# Design review: a minibinder for dTTP/UTP pyrophosphatase

The target is a dTTP/UTP pyrophosphatase from the Patescibacteria group, possibly a single domain of it. The binding site spans a loop, the adjoining helix and a nearby strand.

Target sequence: MKKLILASASPRRKQLLKQIGLEFEVVPSNIEEKLNPRLKPLHQVESLSLQKAQATAAMKEAKDAVVLAADSMVAIDDEIMGKPKDEKDARRMLKKLSGRVHSIVTGFTLLDTTTKKTVTRSIETKVWFKALSAQEIRDYVKKEKPFDKAGAYGIQELSAIFVERIEGDYPGAVGLPLFALAKELKKFGIKVL

Starting 63-residue binder: MSEEEKLKEEVEPIVLRMILALQKLAENGGPEKDVERGLIRIWEIFKEYDVYEENLFDMLLAI

A model of the two together, with the target as the first chain:
């Protein structure tokens, strides 16, 4: 089985790969992300996952390997919500998500550094938030300090108590769409089961 | 050369011509919706044919 490289420092993506029993190395891509404002959220995460995969694939650590890169965004009204700048920004983001449906979009790229075979896919998961009071938002931000998370929340953690319903791929919303990923990994000679 | 690789070689010049045409549309003040639609269509061709070419990708992102 070819060596698998995860081009991400994300603890959640590491946990998701471990959850399905895969062995891998971590080689983060540290690139200046190129955004095109004309790309919609799904295409944007695909583009960024491809940029990250190509960057890691160029490193000597990636010789004779399959590189997996991913990117996730929170989108509402086709607007991308990034990581909050501070506590006030986190509260603003959660207020905008309150009582509404939004999307978590995740893109991933697999790249075989020997054959140059490349596959890019994306998955949308819709998430319904209950109406949040100002007190709930304040308490959540103080407790979780969600400044490293798009949309100021992580679906796998305390914010699960805000989620009424989801439609789509839950592991995708966490950080890697394991169903689609396992299907594509098979084409790269990496079997999960 | 695999069938997959042959198809990529056939598609790459077509993608280049599409990118160049879309750049001209954008430069000449073409309707924003047409530029956006063209960009998305080229991106979908990238994915469908597994067209890996960093220069084409960089050119597309610059539109």
């Amino acid at each position: 089985m070819k060596k698998l490289i995860l081009a991400s420092a994300s603890p959640r993506r590491k946990q998701l790969l471990k959850q399905i029993g895969l062995e891998f190395e971590v080689v983060p891509s540290n690139i200046e992300e190129k955004l095109n404002p004309r790309l919609k959220p799904l295409h944007q995460v695909e583009s960024l996952s491809l940029q990250k995969a190509q960057a890691t694939a160029a490193m000597k650590e990636a010789k004779d390997a399959v590189v997996l890169a991913a990117d996730s965004m929170v989108a509402i009204d086709d607007e991308i919500m990034g990581k909050p700048k501070d506590e006030k920004d986190a509260r603003r983001m959660l207020k905008k998500l309150s009582g509404r449906v939004h999307s978590i979009v995740t893109g991933f790229t697999l790249l075989d550094t020997t054959t140059k075979k490349t596959v890019t896919r994306s998955i949308e998961t819709k998430v319904w938030f209950k109406a949040l009071s100002a007190q709930e938002i304040r308490d959540y931000v103080k407790k979780e300090k969600p400044f490293d998370k798009a949309g100021a929340y992580g679906i796998q953690e305390l914010s699960a108590i805000f989620v009424e319903r989801i439609e789509g791929d839950y592991p995708g919303a966490v950080g890697l769409p394991l169903f689609a990923l396992a299907k594509e990994l098979k084409k790269f000679g990496i079997k999960v089961l | 050369m695999s069938e997959e690789e042959k198809l990529k070689e056939e598609v790459e010049p077509i993608v280049l011509r599409m990118i160049l045409a879309l750049q001209k549309l954008a430069e000449n003040g073409g309707p924003e919706k047409d530029v956006e639609r063209g960009l998305i269509r080229i991106w979908e061709i990238f994915k469908e044919y597994d067209v890996y070419e960093e220069n084409l990708f960089d050119m597309l992102l610059a539109i």

The target's loop presents K34, N36, R38, L39 and K40; its helix H43, E46, S47, L50, Q51 and Q54; and its strand T118 and T120. All structures and binding outcomes here come from computation, not measurement. Each trial is compared with the working design, the best variant so far, and mutations carry forward only where stated.

## Binder helix 3 and its surroundings

Trial 1 combines F57L and D58Y. Binder F57 rests against target S47, L50 and Q51, while D58 forms a salt bridge with target K34. The pair is predicted to stabilize the complex and is kept. The leucine retains only target L50, the tyrosine lies against target K34, and binder Y52 gains a backbone hydrogen bond to target Q54. A smaller residue 57 may let the binder settle differently, but neither mutation is isolated.

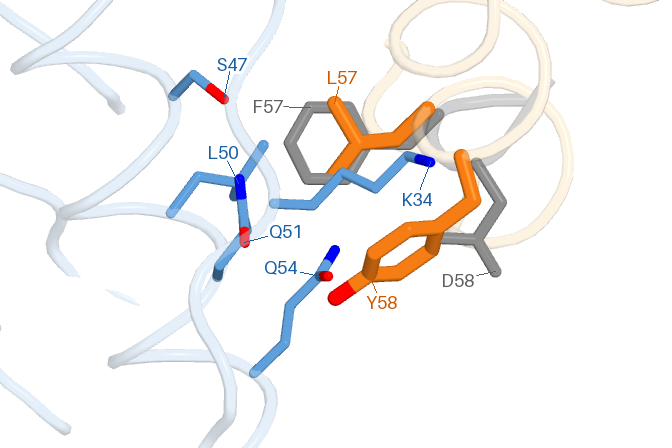
F57L and D58Y near target K34, L50 and Q54, with old side chains gray, new ones orange and target residues blue. Dashes in these pictures mark polar contacts in a single prediction; the text goes by what most predictions agree on, which may be fewer bonds.

Trial 2 makes E36R, D50R, L60V and L61I. The first two positions touch target R38 and T118, respectively; L60 grazes target N36, which the L61 backbone hydrogen-bonds. The predicted loss is large. No reliable pose emerges, so repulsion between the new R36 and target R38 is only a possibility.

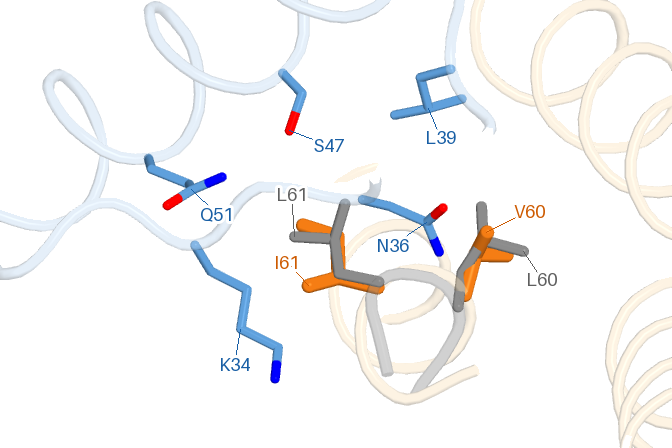
L61I and L60V, overlaid on the earlier pose, near target K34, N36 and Q51.

Trial 3, Y58E, replaces the ring lying against target K34. It is predicted to be neutral. Glutamate forms a salt bridge with that lysine, perhaps offsetting the lost packing.

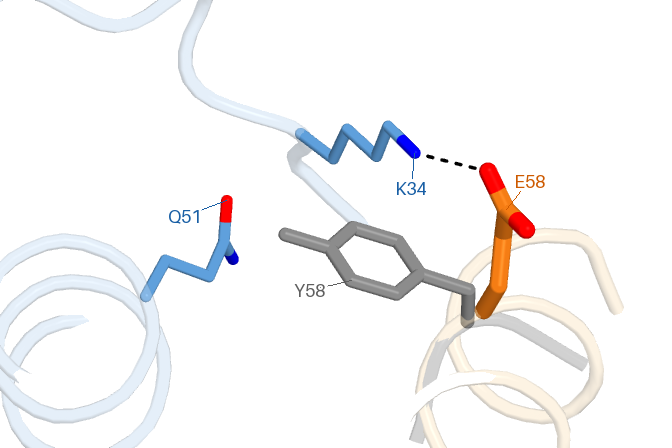
Y58E beside target K34 and Q51.

Trial 4 exchanges the same tyrosine through Y58Q. The modelled interface holds about level. Glutamine both touches and hydrogen-bonds target K34, suggesting that this flexible lysine accepts several kinds of partner.

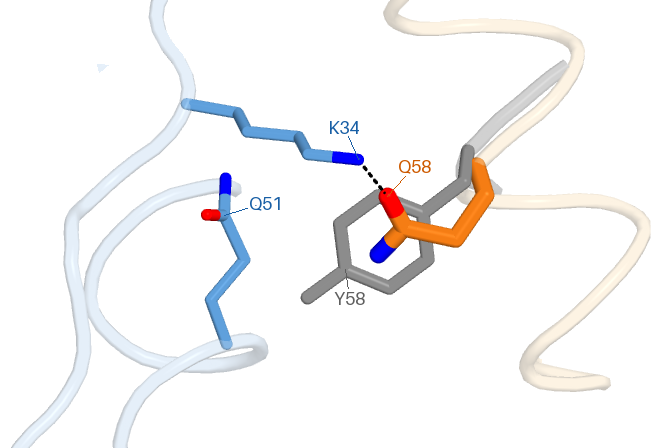
Y58Q beside target K34 and Q51.

## The target loop around R38

Trial 5 makes I40N in binder helix 2, where isoleucine leans on target H43. The predicted gain is large, and N40 joins the working design. Asparagine hydrogen-bonds to target H43 and the backbone of target R38 and K40, while nestling against target L39. Its amide, both donor and acceptor, probably satisfies polar groups that a hydrocarbon cannot.

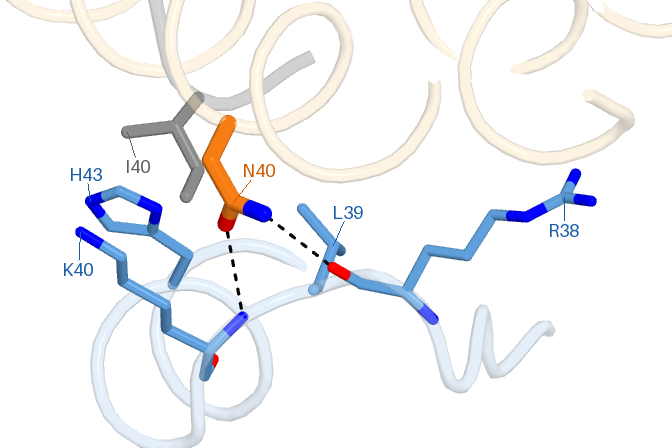
I40N among target R38, L39, K40 and H43.

Trial 6 combines P31D, L39V, N40S and Y58S. Binder P31 has no lasting contact, L39 touches target R38 and L39, N40 holds its hydrogen bonds, and Y58 meets target K34. The modelled interface deteriorates. Valine keeps both partners, but the serines scarcely reach theirs, so they may be too short.

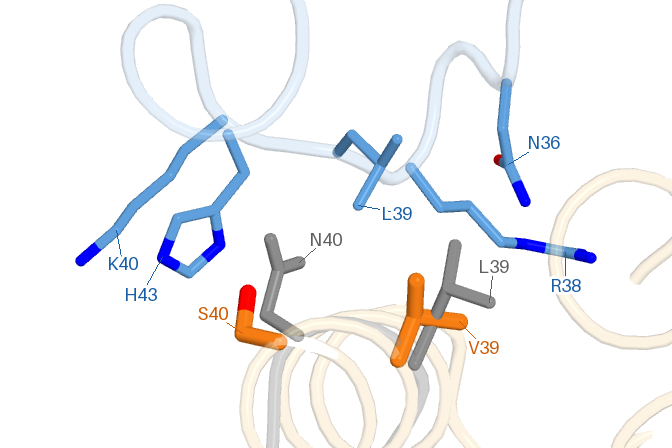
N40S and L39V near target R38, L39, K40 and H43.

Trial 7, I63E, alters the binder's last residue, whose backbone bonds to target N36 and R38. It is predicted to be deleterious. Glutamate makes no stable contact despite the nearby arginine; isoleucine may help hold the terminal backbone in place.

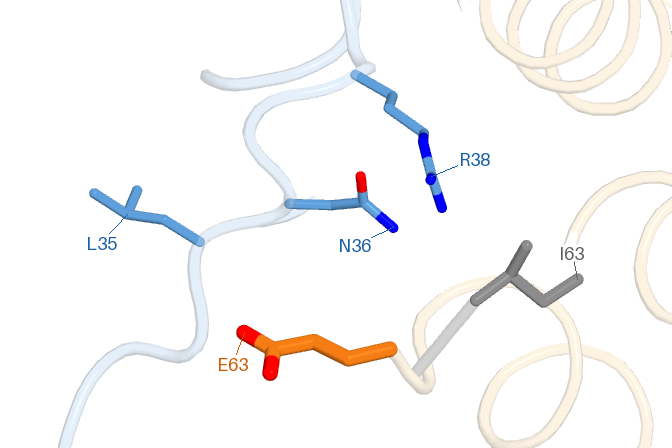
I63E near target L35, N36 and R38.

Trial 8 makes E32M, L39Y, N40D and D50L. Binder E32 forms a salt bridge with target R38, binder L39 and N40 engage the same loop, and D50 brushes target T118. The set is predicted to destabilize the complex severely. Without a dependable pose the cause is uncertain, though methionine cannot form the salt bridge and aspartate lacks asparagine's side-chain donor.

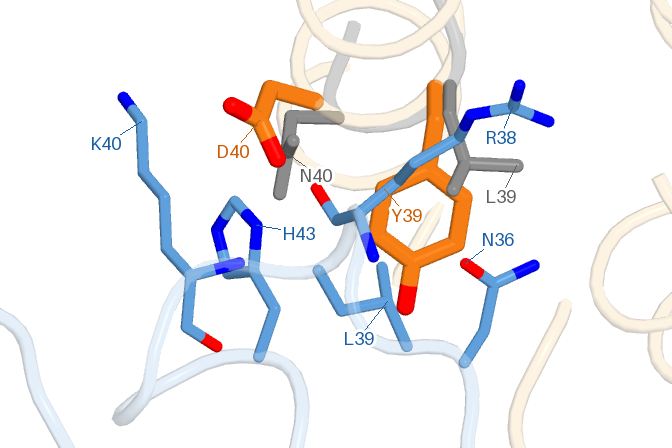
N40D and L39Y, overlaid on the earlier pose, near target R38, K40 and H43.

## Binder position 61 and the helix 2 face

Trial 9 combines E36L, L39V, E44I and L61E. Binder E36 and L39 touch target R38, E44 touches target H43, and L61 meets target Q51 while its backbone bonds to target N36. A large predicted loss follows. The first three positions keep their partners, but E61 trades its contacts for target K34, and binder Y52 and Y58 lose contacts. Charge at 61 may unseat this end of the binder.

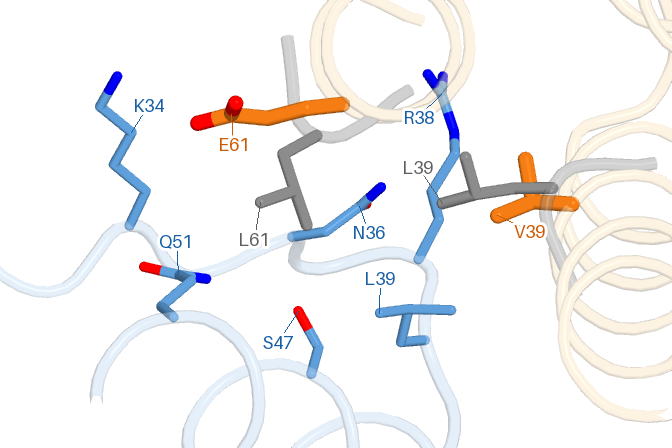
L61E and L39V near target K34, N36, R38 and Q51.

Trial 10 pairs N40Y with L61N, changing the amide bonded to the target loop and the leucine against target Q51. The modelled interface deteriorates sharply. Y40 merely rests on target H43, whereas N61 keeps its backbone bond and adds a hydrogen bond to target S47. Losing the N40 network is a likely cause, though L61N may contribute.

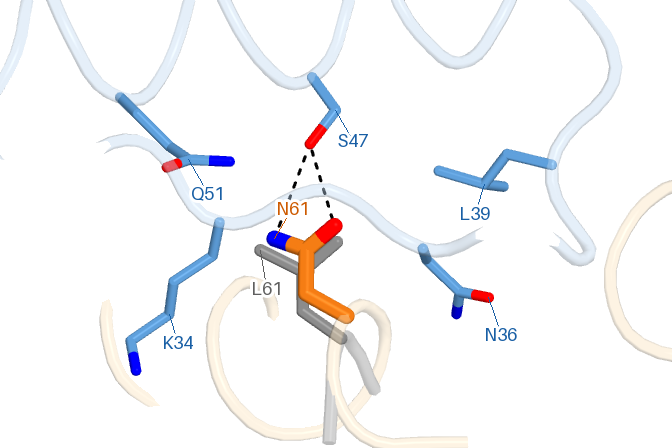
L61N near target N36, S47 and Q51.

Trial 11 makes E32Q, K47T, D50S and L61S. Binder E32 and K47 form salt bridges with target R38 and E46, respectively, D50 skims target T118, and L61 meets target N36 and Q51. The result is a predicted loss. Q32 hydrogen-bonds to target R38, T47 and S50 bond to the target strand region, and S61 disengages. The new bonds apparently cannot replace the charge pairs and the leucine.

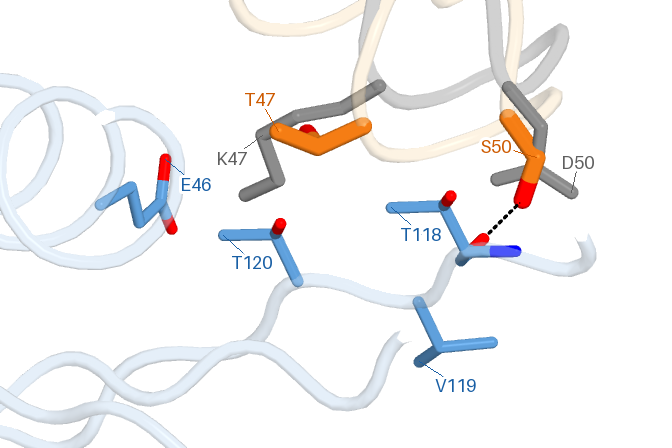
K47T and D50S near target E46, T118 and T120.

Trial 12 tests L61R alone, at the leucine contacting target N36 and Q51. It is predicted to destabilize the complex. Arginine preserves both contacts, yet binder Y52 loses target Q54 and T120, and Y58 loses target K34. The longer, charged side chain may displace its neighbors.

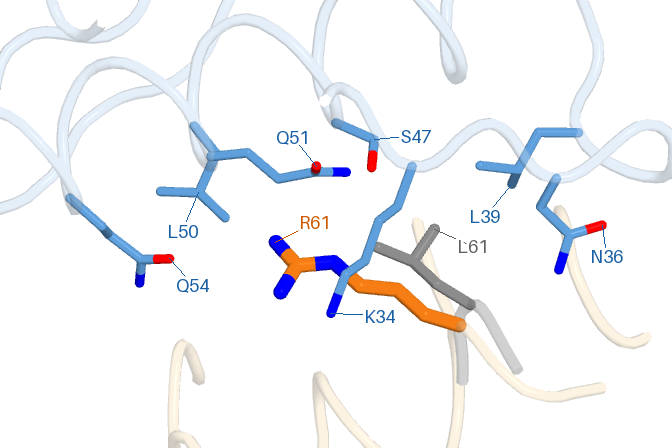
L61R near target K34, N36, Q51 and Q54.

## Contacts across the target loop, helix and strand

Trial 13 shortens two side chains with E32D and I63V. E32 pairs with target R38, and the I63 backbone bonds to target N36 and R38. Together they are predicted to be deleterious. The salt bridge survives but the bond to target N36 goes; reduced reach at either position could be responsible.

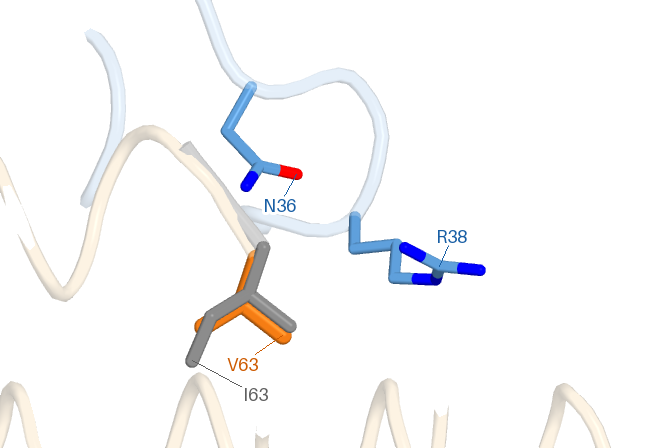
I63V beside target N36 and R38.

Trial 14, L57Y, replaces a leucine resting on target L50. The modelled interface deteriorates. Tyrosine adds hydrogen bonds to target S47 and Q51, but binder Y52 loses its bond to target Q54. That bond is also absent with F57, suggesting that a ring here disturbs the neighboring binder loop.

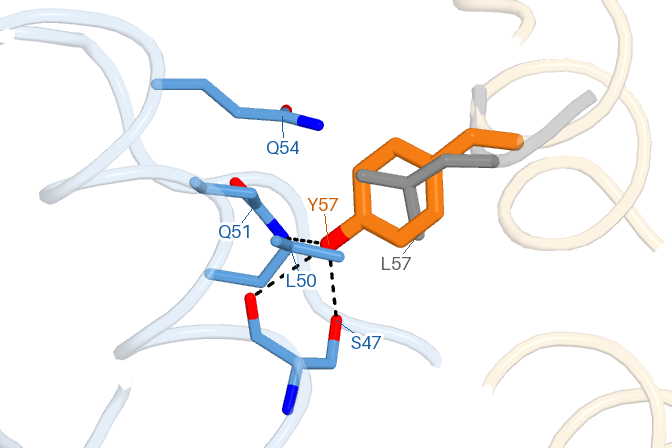
L57Y among target S47, L50, Q51 and Q54.

Trial 15 combines L39V, F46M, D50A and Y58D. Binder L39 touches target R38 and L39, F46 has no persistent contact, D50 grazes target T118, and Y58 lies against target K34. The set is predicted to be beneficial and carries forward. Valine keeps its partners, D58 restores the salt bridge to target K34, and the binder L60 backbone bonds to target N36. M46 and A50 add no contacts, and no single mutation can be credited.

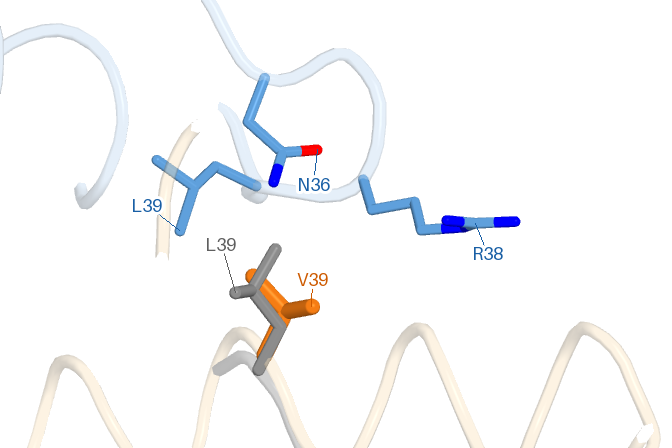
L39V beside target N36, R38 and L39.

Trial 16 makes E44F, Y52F, E54M and D58N. Binder E44 touches target H43, Y52 lies on target L50 and T118, E54 brushes target Q54, and D58 pairs with target K34. Predicted binding is essentially unchanged. F44 loses contact, F52 and M54 behave like their predecessors, and N58 hydrogen-bonds to the lysine. The tyrosine hydroxyl seems dispensable, although effects could cancel.

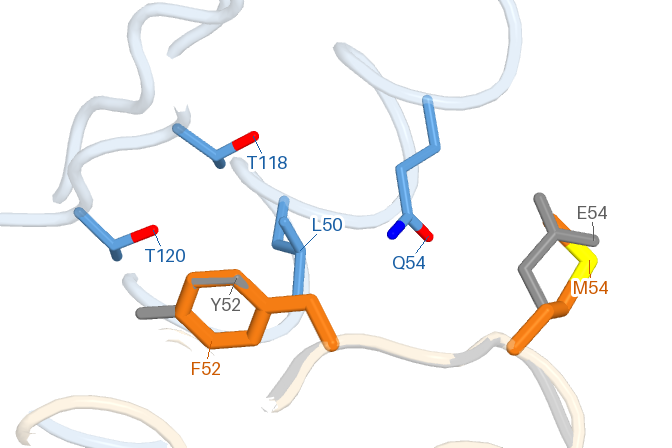
Y52F and E54M near target L50, Q54 and T118.

Trial 17 combines K47D, Y52F, L60G and L61F. Binder K47 pairs with target E46, Y52 contacts target L50, Q54 and T118, and both leucine backbones bond to target N36. The predicted loss is large. D47 puts negative charge beside target E46, F52 retains only target L50, and the backbone bonds to target N36 vanish, as does the D58 salt bridge. Repulsion and a loosened helix 3 probably both contribute.

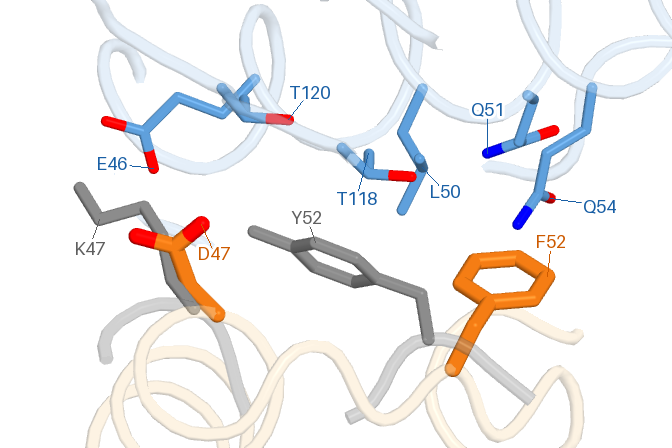
Y52F and K47D near target E46, L50, Q54 and T118.

## The whole interface

The best design comes from trial 15 and is predicted to bind far better than the start, with a confidently modelled interface. It carries L39V, I40N, F46M, D50A and F57L, with position 58 back at aspartate.

Final sequence: MSEEEKLKEEVEPIVLRMILALQKLAENGGPEKDVERGVNRIWEIMKEYAVYEENLLDMLLAI

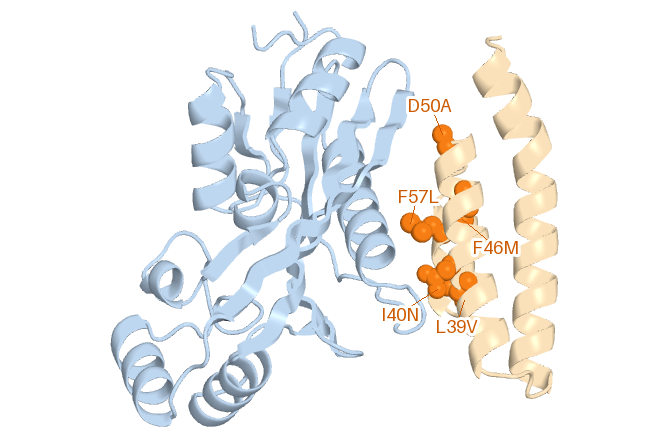
The final complex, with the target pale blue, the binder pale orange and side chains that differ from the start as orange spheres.

The predictions most clearly favor asparagine at binder position 40, bonding to the target's loop backbone and H43. Around it, they favor nonpolar packing: binder V35 and V39 against target R38, an aromatic residue 52 on target L50, and W43, never varied, along the target helix. Binder E32 and K47 supply charges complementary to target R38 and E46, while position 58 accepts acidic, amide or tyrosine side chains opposite target K34.

Toward the binder's C-terminus, the models prefer leucine at 57 and 61 and isoleucine at 63, preserving the backbone bonds to target N36, R38 and Q54. They disfavor tyrosine at 57, arginine at 61 and glutamate at 63. Combined mutations also argue, less directly, against replacing binder N40 or placing an acid opposite target E46.